Picture an arginine on a helix, its long, positively charged side chain near a sheet that mixes charged and greasy residues. It belongs to our target, a DRBM domain-containing protein from the Patescibacteria group.

Here is the target: MDQKENGYRAAAKFILENVVCELPEIIEKKLYMDPKSRFQERAQEKESITPSYRVMEESGPDHDKKFVVGVYLGEELIAEGKGSSKQEAQKDAALRALENRGW

And here is the starting nanobody: EVQLLESGGGLVQPGGSLRLSCAASGRTVSNYFLAWFRQAPGKERELVSEIGPGGGTKYADSVKGRFTISRDNSKNTLYLQMNSLKPEDTAVYYCNAERLRGGLIDDYWGQGTLVTVSS

The two are predicted to dock like this:
Amino acid sequence: MDQKENGYRAAAKFILENVVCELPEIIEKKLYMDPKSRFQERAQEKESITPSYRVMEESGPDHDKKFVVGVYLGEELIAEGKGSSKQEAQKDAALRALENRGW
Amino acid sequence: EVQLLESGGGLVQPGGSLRLSCAASGRTVSNYFLAWFRQAPGKERELVSEIGPGGGTKYADSVKGRFTISRDNSKNTLYLQMNSLKPEDTAVYYCNAERLRGGLIDDYWGQGTLVTVSS
Repeated sequence: MDQKENGYRAAAKFILENVVCELPEIIEKKLYMDPKSRFQERAQEKESITPSYRVMEESGPDHDKKFVVGVYLGEELIAEGKGSSKQEAQKDAALRALENRGW
Repeated sequence: EVQLLESGGGLVQPGGSLRLSCAASGRTVSNYFLAWFRQAPGKERELVSEIGPGGGTKYADSVKGRFTISRDNSKNTLYLQMNSLKPEDTAVYYCNAERLRGGLIDDYWGQGTLVTVSS
């Protein structure tokens, strides 16, 4: 088991204790601003489907790649995103899907 | 090759509205990411809004709730509805079309259209 540094636990406790109550929406938004997790939650809530992601295009030299990733509900393409990594493109696709659906 | 022709810019008072259009010709752009960028005097060019081939949008924080990007693939045209305009929206607005295909990047720009928001 990787023993994480006590720093993460101490930092989290410090933030909770010293920034707490008066900024709950800001802290909650920062803690839950993972677009992939948000889109998955909304898709399951609204349509009972778990999203899937597919790399649709990959271009550029090996050290400077650009990706297009599609996010799907079943076989329906909801949005396409782009980024310099698969993870960034997935994040972009999820953000666009949230905007497109008004979620 | 794709040619982009912007229109709809002009002088408008604060609180007013404008609708920008960008007509694409030479090739259908339905598979392109379409975007509006702007460059104000003394500032770097910035993304205003982008709409993907599947219709997914994103907006700069400074324009969320005021601007709406849309595309009409049957007319091969990109739009930007700008409401509640502010002096800080004054800039040259550029249309952009980008597609990645077959390991290549297609990237096209319009000439820009000036939007001035001033009393």

Numbering runs sequentially along each chain, with no antibody scheme, and every mutation is in the nanobody. All the effects I describe are computed from predicted structures of the interface, and none is measured. Each candidate is compared with the baseline, our best design so far.

We begin with K58R in CDR2. The starting design has no reliable docking, so I can give the lysine no partners. What K58R does, basically, is reduce predicted binding. The variant has no reliable docking either, so contacts can't tell us why, and we keep the lysine.

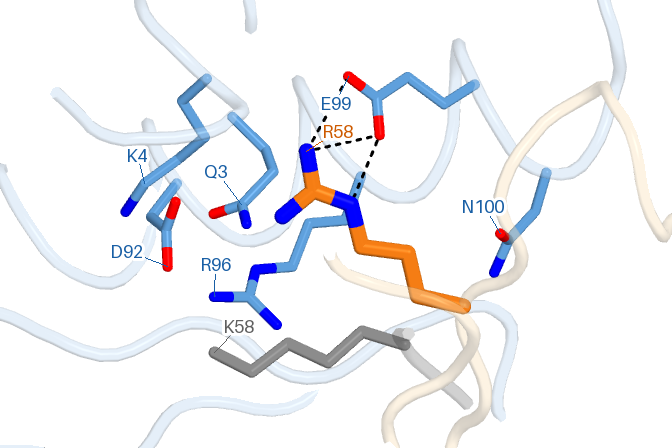
K58R near target D92, R96, E99 and N100, with the old side chain gray, the new one orange and target residues blue. The close-ups each come from a single predicted structure, whose polar contacts are dashed; some don't hold up in repeat predictions, and the text doesn't count them.

Next is L100Y in CDR3, where the leucine likewise has no assignable contacts. Following L100Y, the target is expected to be bound about as well as by the baseline. The placement remains uncertain, and the leucine stays.

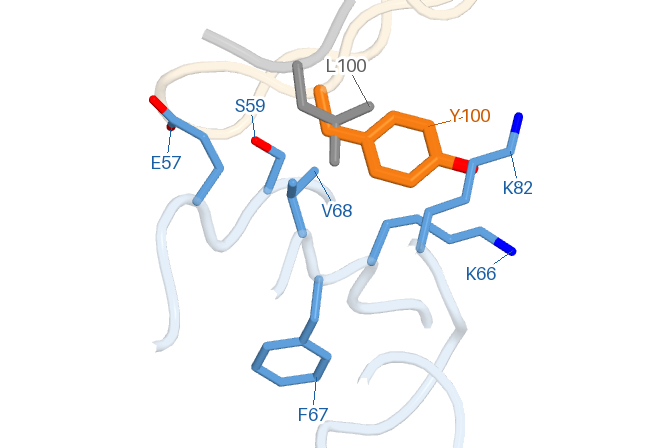
L100Y near target E57, S59, K66, V68 and K82.

Now take I51D/L100P, changing CDR2 and CDR3 of that same unplaced design. This variant behaves as a greatly improved binder in the prediction, and becomes the baseline. A definite pose appears: P100 rests against target K66 and V68, while D51 just grazes target R96, the arginine we opened on. Proline may stiffen the loop and aspartate may suit the positive surroundings, but we can't divide the credit.

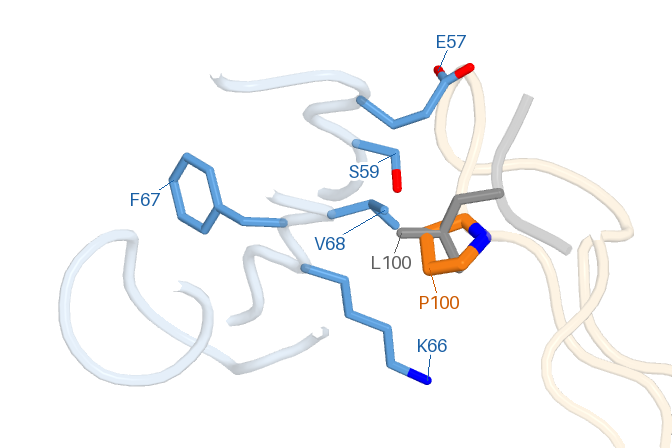
L100P beside target S59, K66 and V68.

In CDR1 we try F33L. The phenylalanine lies across target V68, E80, G81, K82 and R96. What F33L does, basically, is sharply reduce predicted binding. The pose becomes unreliable, so we keep F33. Glycine leaves the sheet's surface exposed, and a flat ring probably covers it, and the neighboring side-chain stems, better than leucine can.

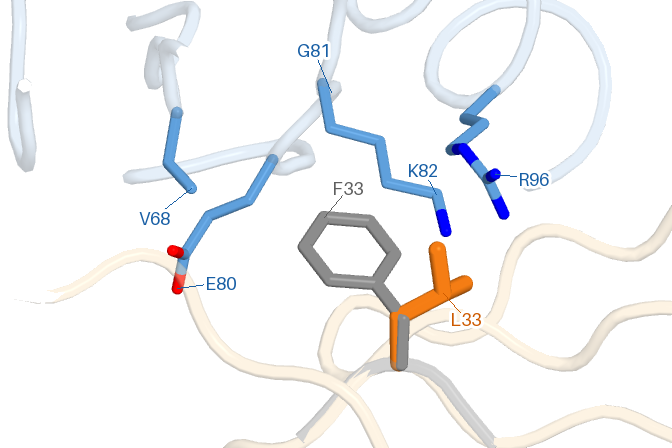
F33L laid onto the earlier pose, by target V68, E80, G81, K82 and R96.

Then comes G54L in CDR2, where the glycine makes a backbone hydrogen bond to target N100. Following G54L, the target should be bound better than by the baseline, according to the model. The leucine keeps that bond and adds packing against target L77 and A79, likely covering a hydrophobic patch that glycine left bare. We carry it forward.

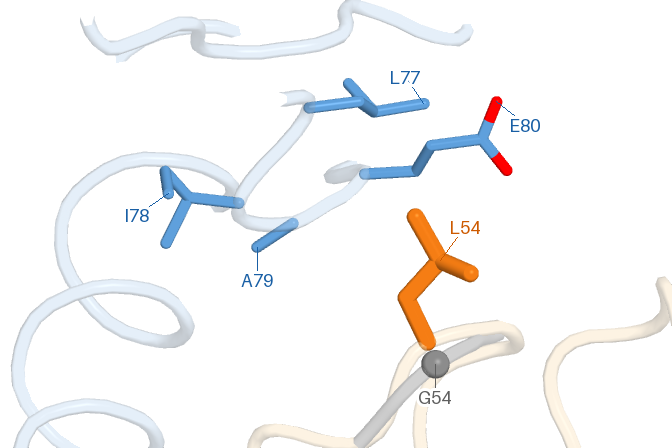
G54L beside target L77, I78, A79 and E80.

Consider L54V/K58R/R99D/L104I. L54 has the contacts we just saw, and K58 forms a salt bridge with target D92, close to the like-charged R96. In CDR3, R99 pairs with target E80, and the backbone of L104 hydrogen-bonds to target S59. This variant behaves as a severely compromised binder in the model. It has no dependable pose, and we drop it. Putting aspartate opposite a glutamate is one suspect, though any of these mutations could contribute.

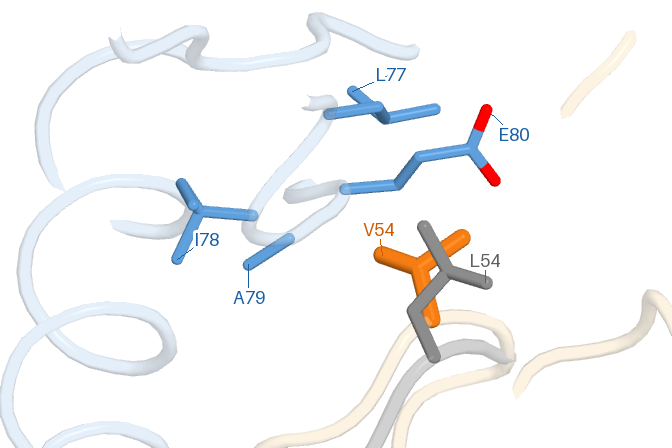
L54V laid onto the earlier pose, by target L77, A79 and E80.

Our next candidate is F33Y/G52A/L54I/G56P. F33 covers the sheet, L54 sits on its hydrophobic patch, G52 brushes target R96, and the backbone of G56 hydrogen-bonds to target R96 and N100. What this set does, basically, is greatly weaken predicted binding. Docking is again uncertain, and the baseline stands. Proline restricts the backbone and lacks an amide hydrogen, so it could disrupt the bonds at 56, but that effect isn't isolated.

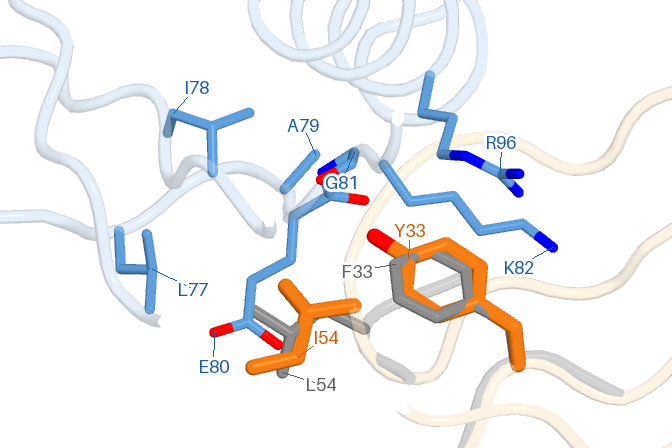
F33Y and L54I laid onto the earlier pose, by target L77, A79, E80, K82 and R96.

Back in CDR3, P100I replaces the proline resting on target K66 and V68. Following P100I, the target is predicted to be bound better than by the baseline, so we adopt it. Isoleucine touches the same residues, while F33 loses target V68, R99 loses its salt bridge to target E80, and R101 loses a backbone bond to target S59. A snugger hydrophobic fit is possible, but the contacts don't explain the gain.

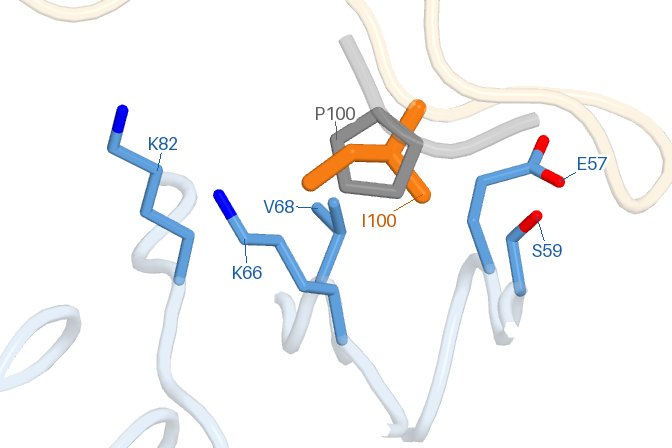
P100I beside target S59, K66, V68 and K82.

Along the loop, L104M changes a residue that reaches target S59 through its backbone. Variant L104M behaves, computationally, as a binder roughly equivalent to the baseline. Methionine makes the same bond, which presumably depends little on the side chain. We keep leucine.

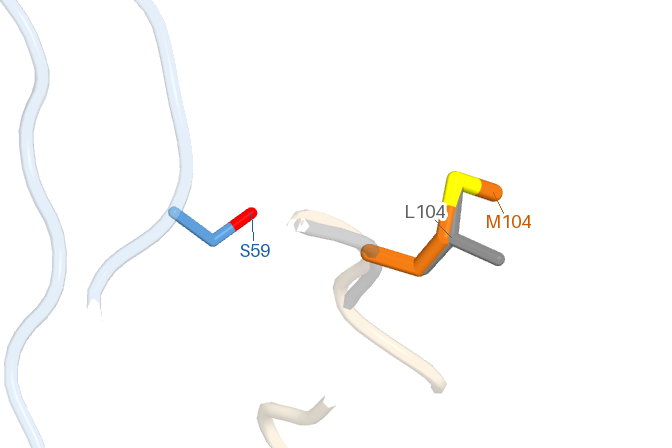
L104M near target S59.

Next door, I105V shortens a side chain that leans on target S59 and K66. What I105V does, basically, is leave predicted binding about where it was. Valine holds on to K66 and lets go of S59, suggesting that the latter contact matters little. We stay with isoleucine.

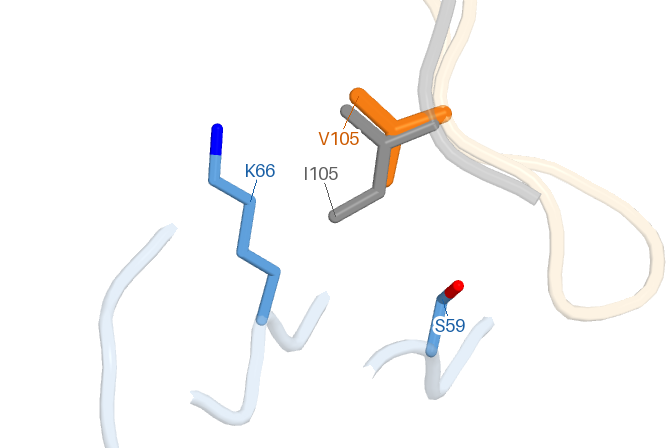
I105V beside target S59 and K66.

With L104F we revisit the leucine whose backbone bonds to target S59. Following L104F, the target is expected to be bound about as well as by the baseline. The bond persists, and elsewhere K58 picks up packing on target L95, and I100 on target K82. Those additions apparently buy little, and the baseline is unchanged.

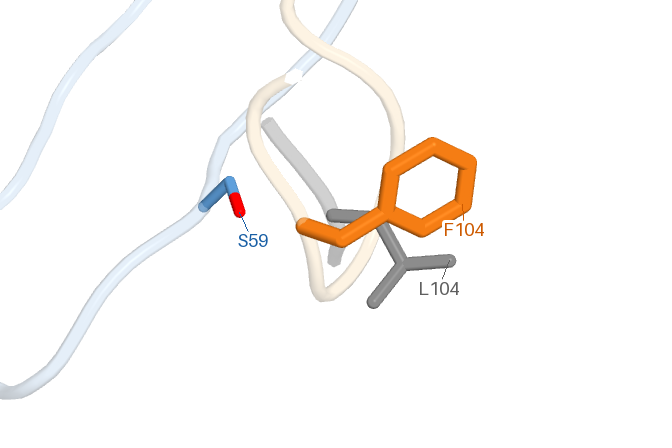
L104F near target S59.

Now look at L54I/I100L/G103I/L104M. In the baseline, L54 packs against target L77, A79 and E80 and bonds to N100. I100 contacts target K66 and V68, and both G103 and L104 make backbone bonds to target S59. This variant behaves as an improved binder in the prediction, and is our new baseline.

I54 preserves the leucine's contacts, while L100 spreads across target E57, S59, K66, F67 and V68. I103 and M104 only skim the target, but the backbone of G102 now bonds to target S59, and F33 regains target V68. The broader packing at 100 may be what helps, though the mutations came together. Notice that L54I also appeared in a candidate that lost its pose, and that leucine is what we started with at 100. Context matters.

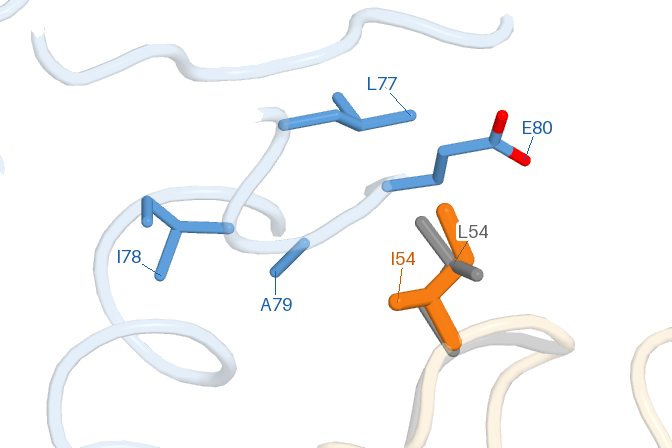
L54I beside target L77, I78, A79 and E80.

We turn to E50Q/I54H/T57R/L100Y. The nanobody's E50 forms salt bridges with target K82 and R96, T57 lightly touches target E99, and I54 and L100 pack as just described. Binding, as modelled, drops steeply with this set. No trustworthy pose remains, and we discard it. Neutralizing E50 and putting more polar rings at both packing sites are each plausible causes.

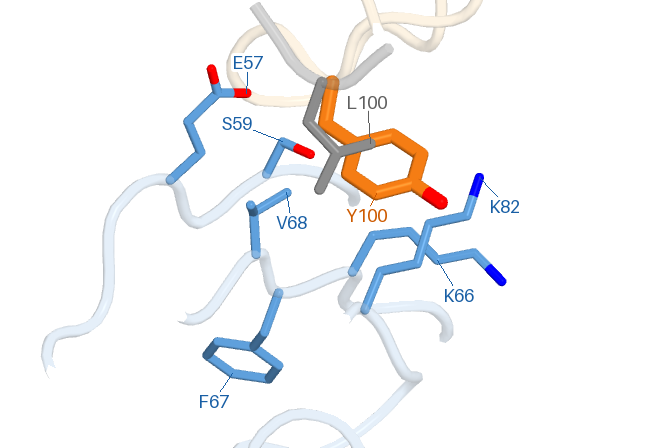
L100Y near target E57, S59, K66, F67, V68 and K82.

Then there is I105R, replacing the isoleucine on target S59 and K66. Following I105R, the target is predicted to be bound far worse than by the baseline. Arginine still packs on K66, but brings positive charge up against it. Farther away, F33 loses target V68 and E80, and P53 also loses E80. Repulsion probably shifts the whole nanobody, so we keep I105.

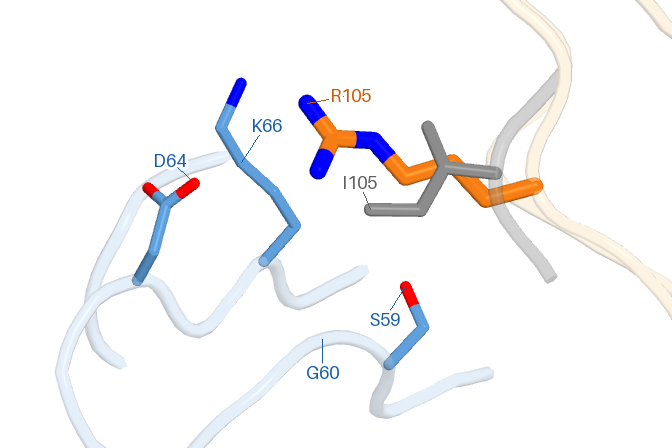
I105R beside target S59, G60, D64 and K66.

Take F33W/I103V/M104E/I105M. F33 spans target V68, E80, G81, K82 and R96, I103 grazes target S59 and G60, M104 grazes S59, and I105 leans on S59 and K66. This variant behaves as a heavily compromised binder in the model, and we set it aside.

Tryptophan misses target V68, and E104 finds no stable partner. P53 loses target E80, and L100 trades target E57 and S59 for K82. There are gains too: V103 makes a backbone bond with target G60, M105 reaches G60, and R101 bonds to target S59. Perhaps the larger ring displaces its neighbors, but we can't single it out.

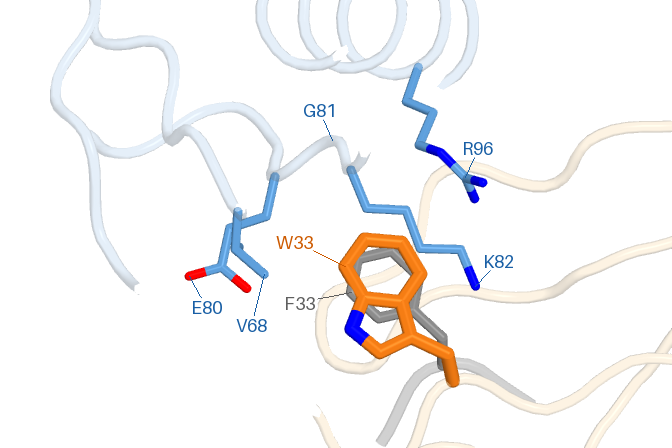
F33W beside target V68, E80, G81, K82 and R96.

In CDR2, T57E changes the threonine that lightly touches target E99. What T57E does, basically, is leave predicted binding much as it was. The new glutamate sits near that like charge, perhaps tolerated because water can screen charges at the rim. We keep threonine.

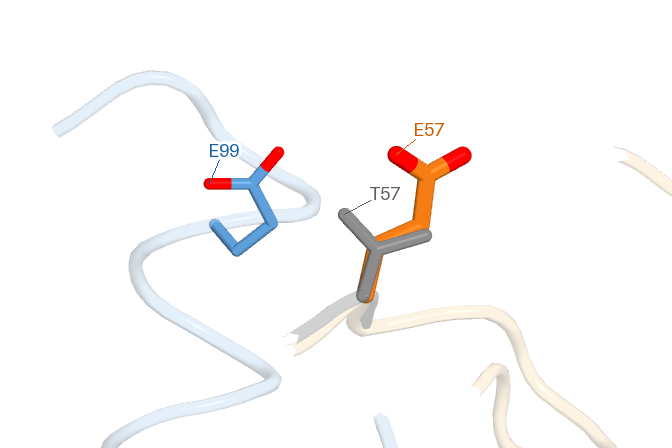
T57E near target E99.

So the best design overall is the L54I/I100L/G103I/L104M candidate, which differs from the start by I51D/G54I/G103I/L104M. It has a confident modelled interface and is predicted to bind far better than the start.

Here is its sequence: EVQLLESGGGLVQPGGSLRLSCAASGRTVSNYFLAWFRQAPGKERELVSEDGPIGGTKYADSVKGRFTISRDNSKNTLYLQMNSLKPEDTAVYYCNAERLRGIMIDDYWGQGTLVTVSS

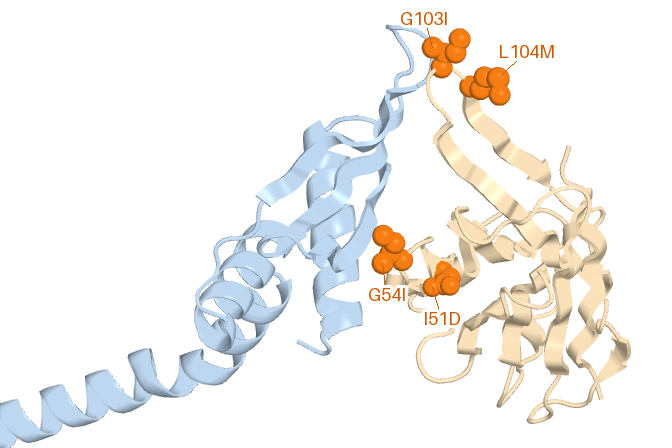
The final complex, with the target pale blue, the nanobody pale orange and side chains that differ from the start as orange spheres.

What does this target want? The predictions favor phenylalanine at nanobody position 33, over target G81 and its neighbors, and leucine or isoleucine at 54, on target L77 and A79. They favor an aliphatic side chain at 100 against target K66 and V68, and isoleucine or valine at 105. Position 104 accepts several hydrophobic residues.

Around that packing, the favored design retains D51 and offers complementary charges: E50 to target K82 and R96, E98 to target K66 and K82, and K58 to target D92. The backbones of I54 and G56 bond to the target's helix, and that of G102 to target E57 and S59, although most of these polar contacts were never tested alone. Above all, the predictions argue against trading the ring at 33 for leucine, or placing a positive charge at 105 beside target K66.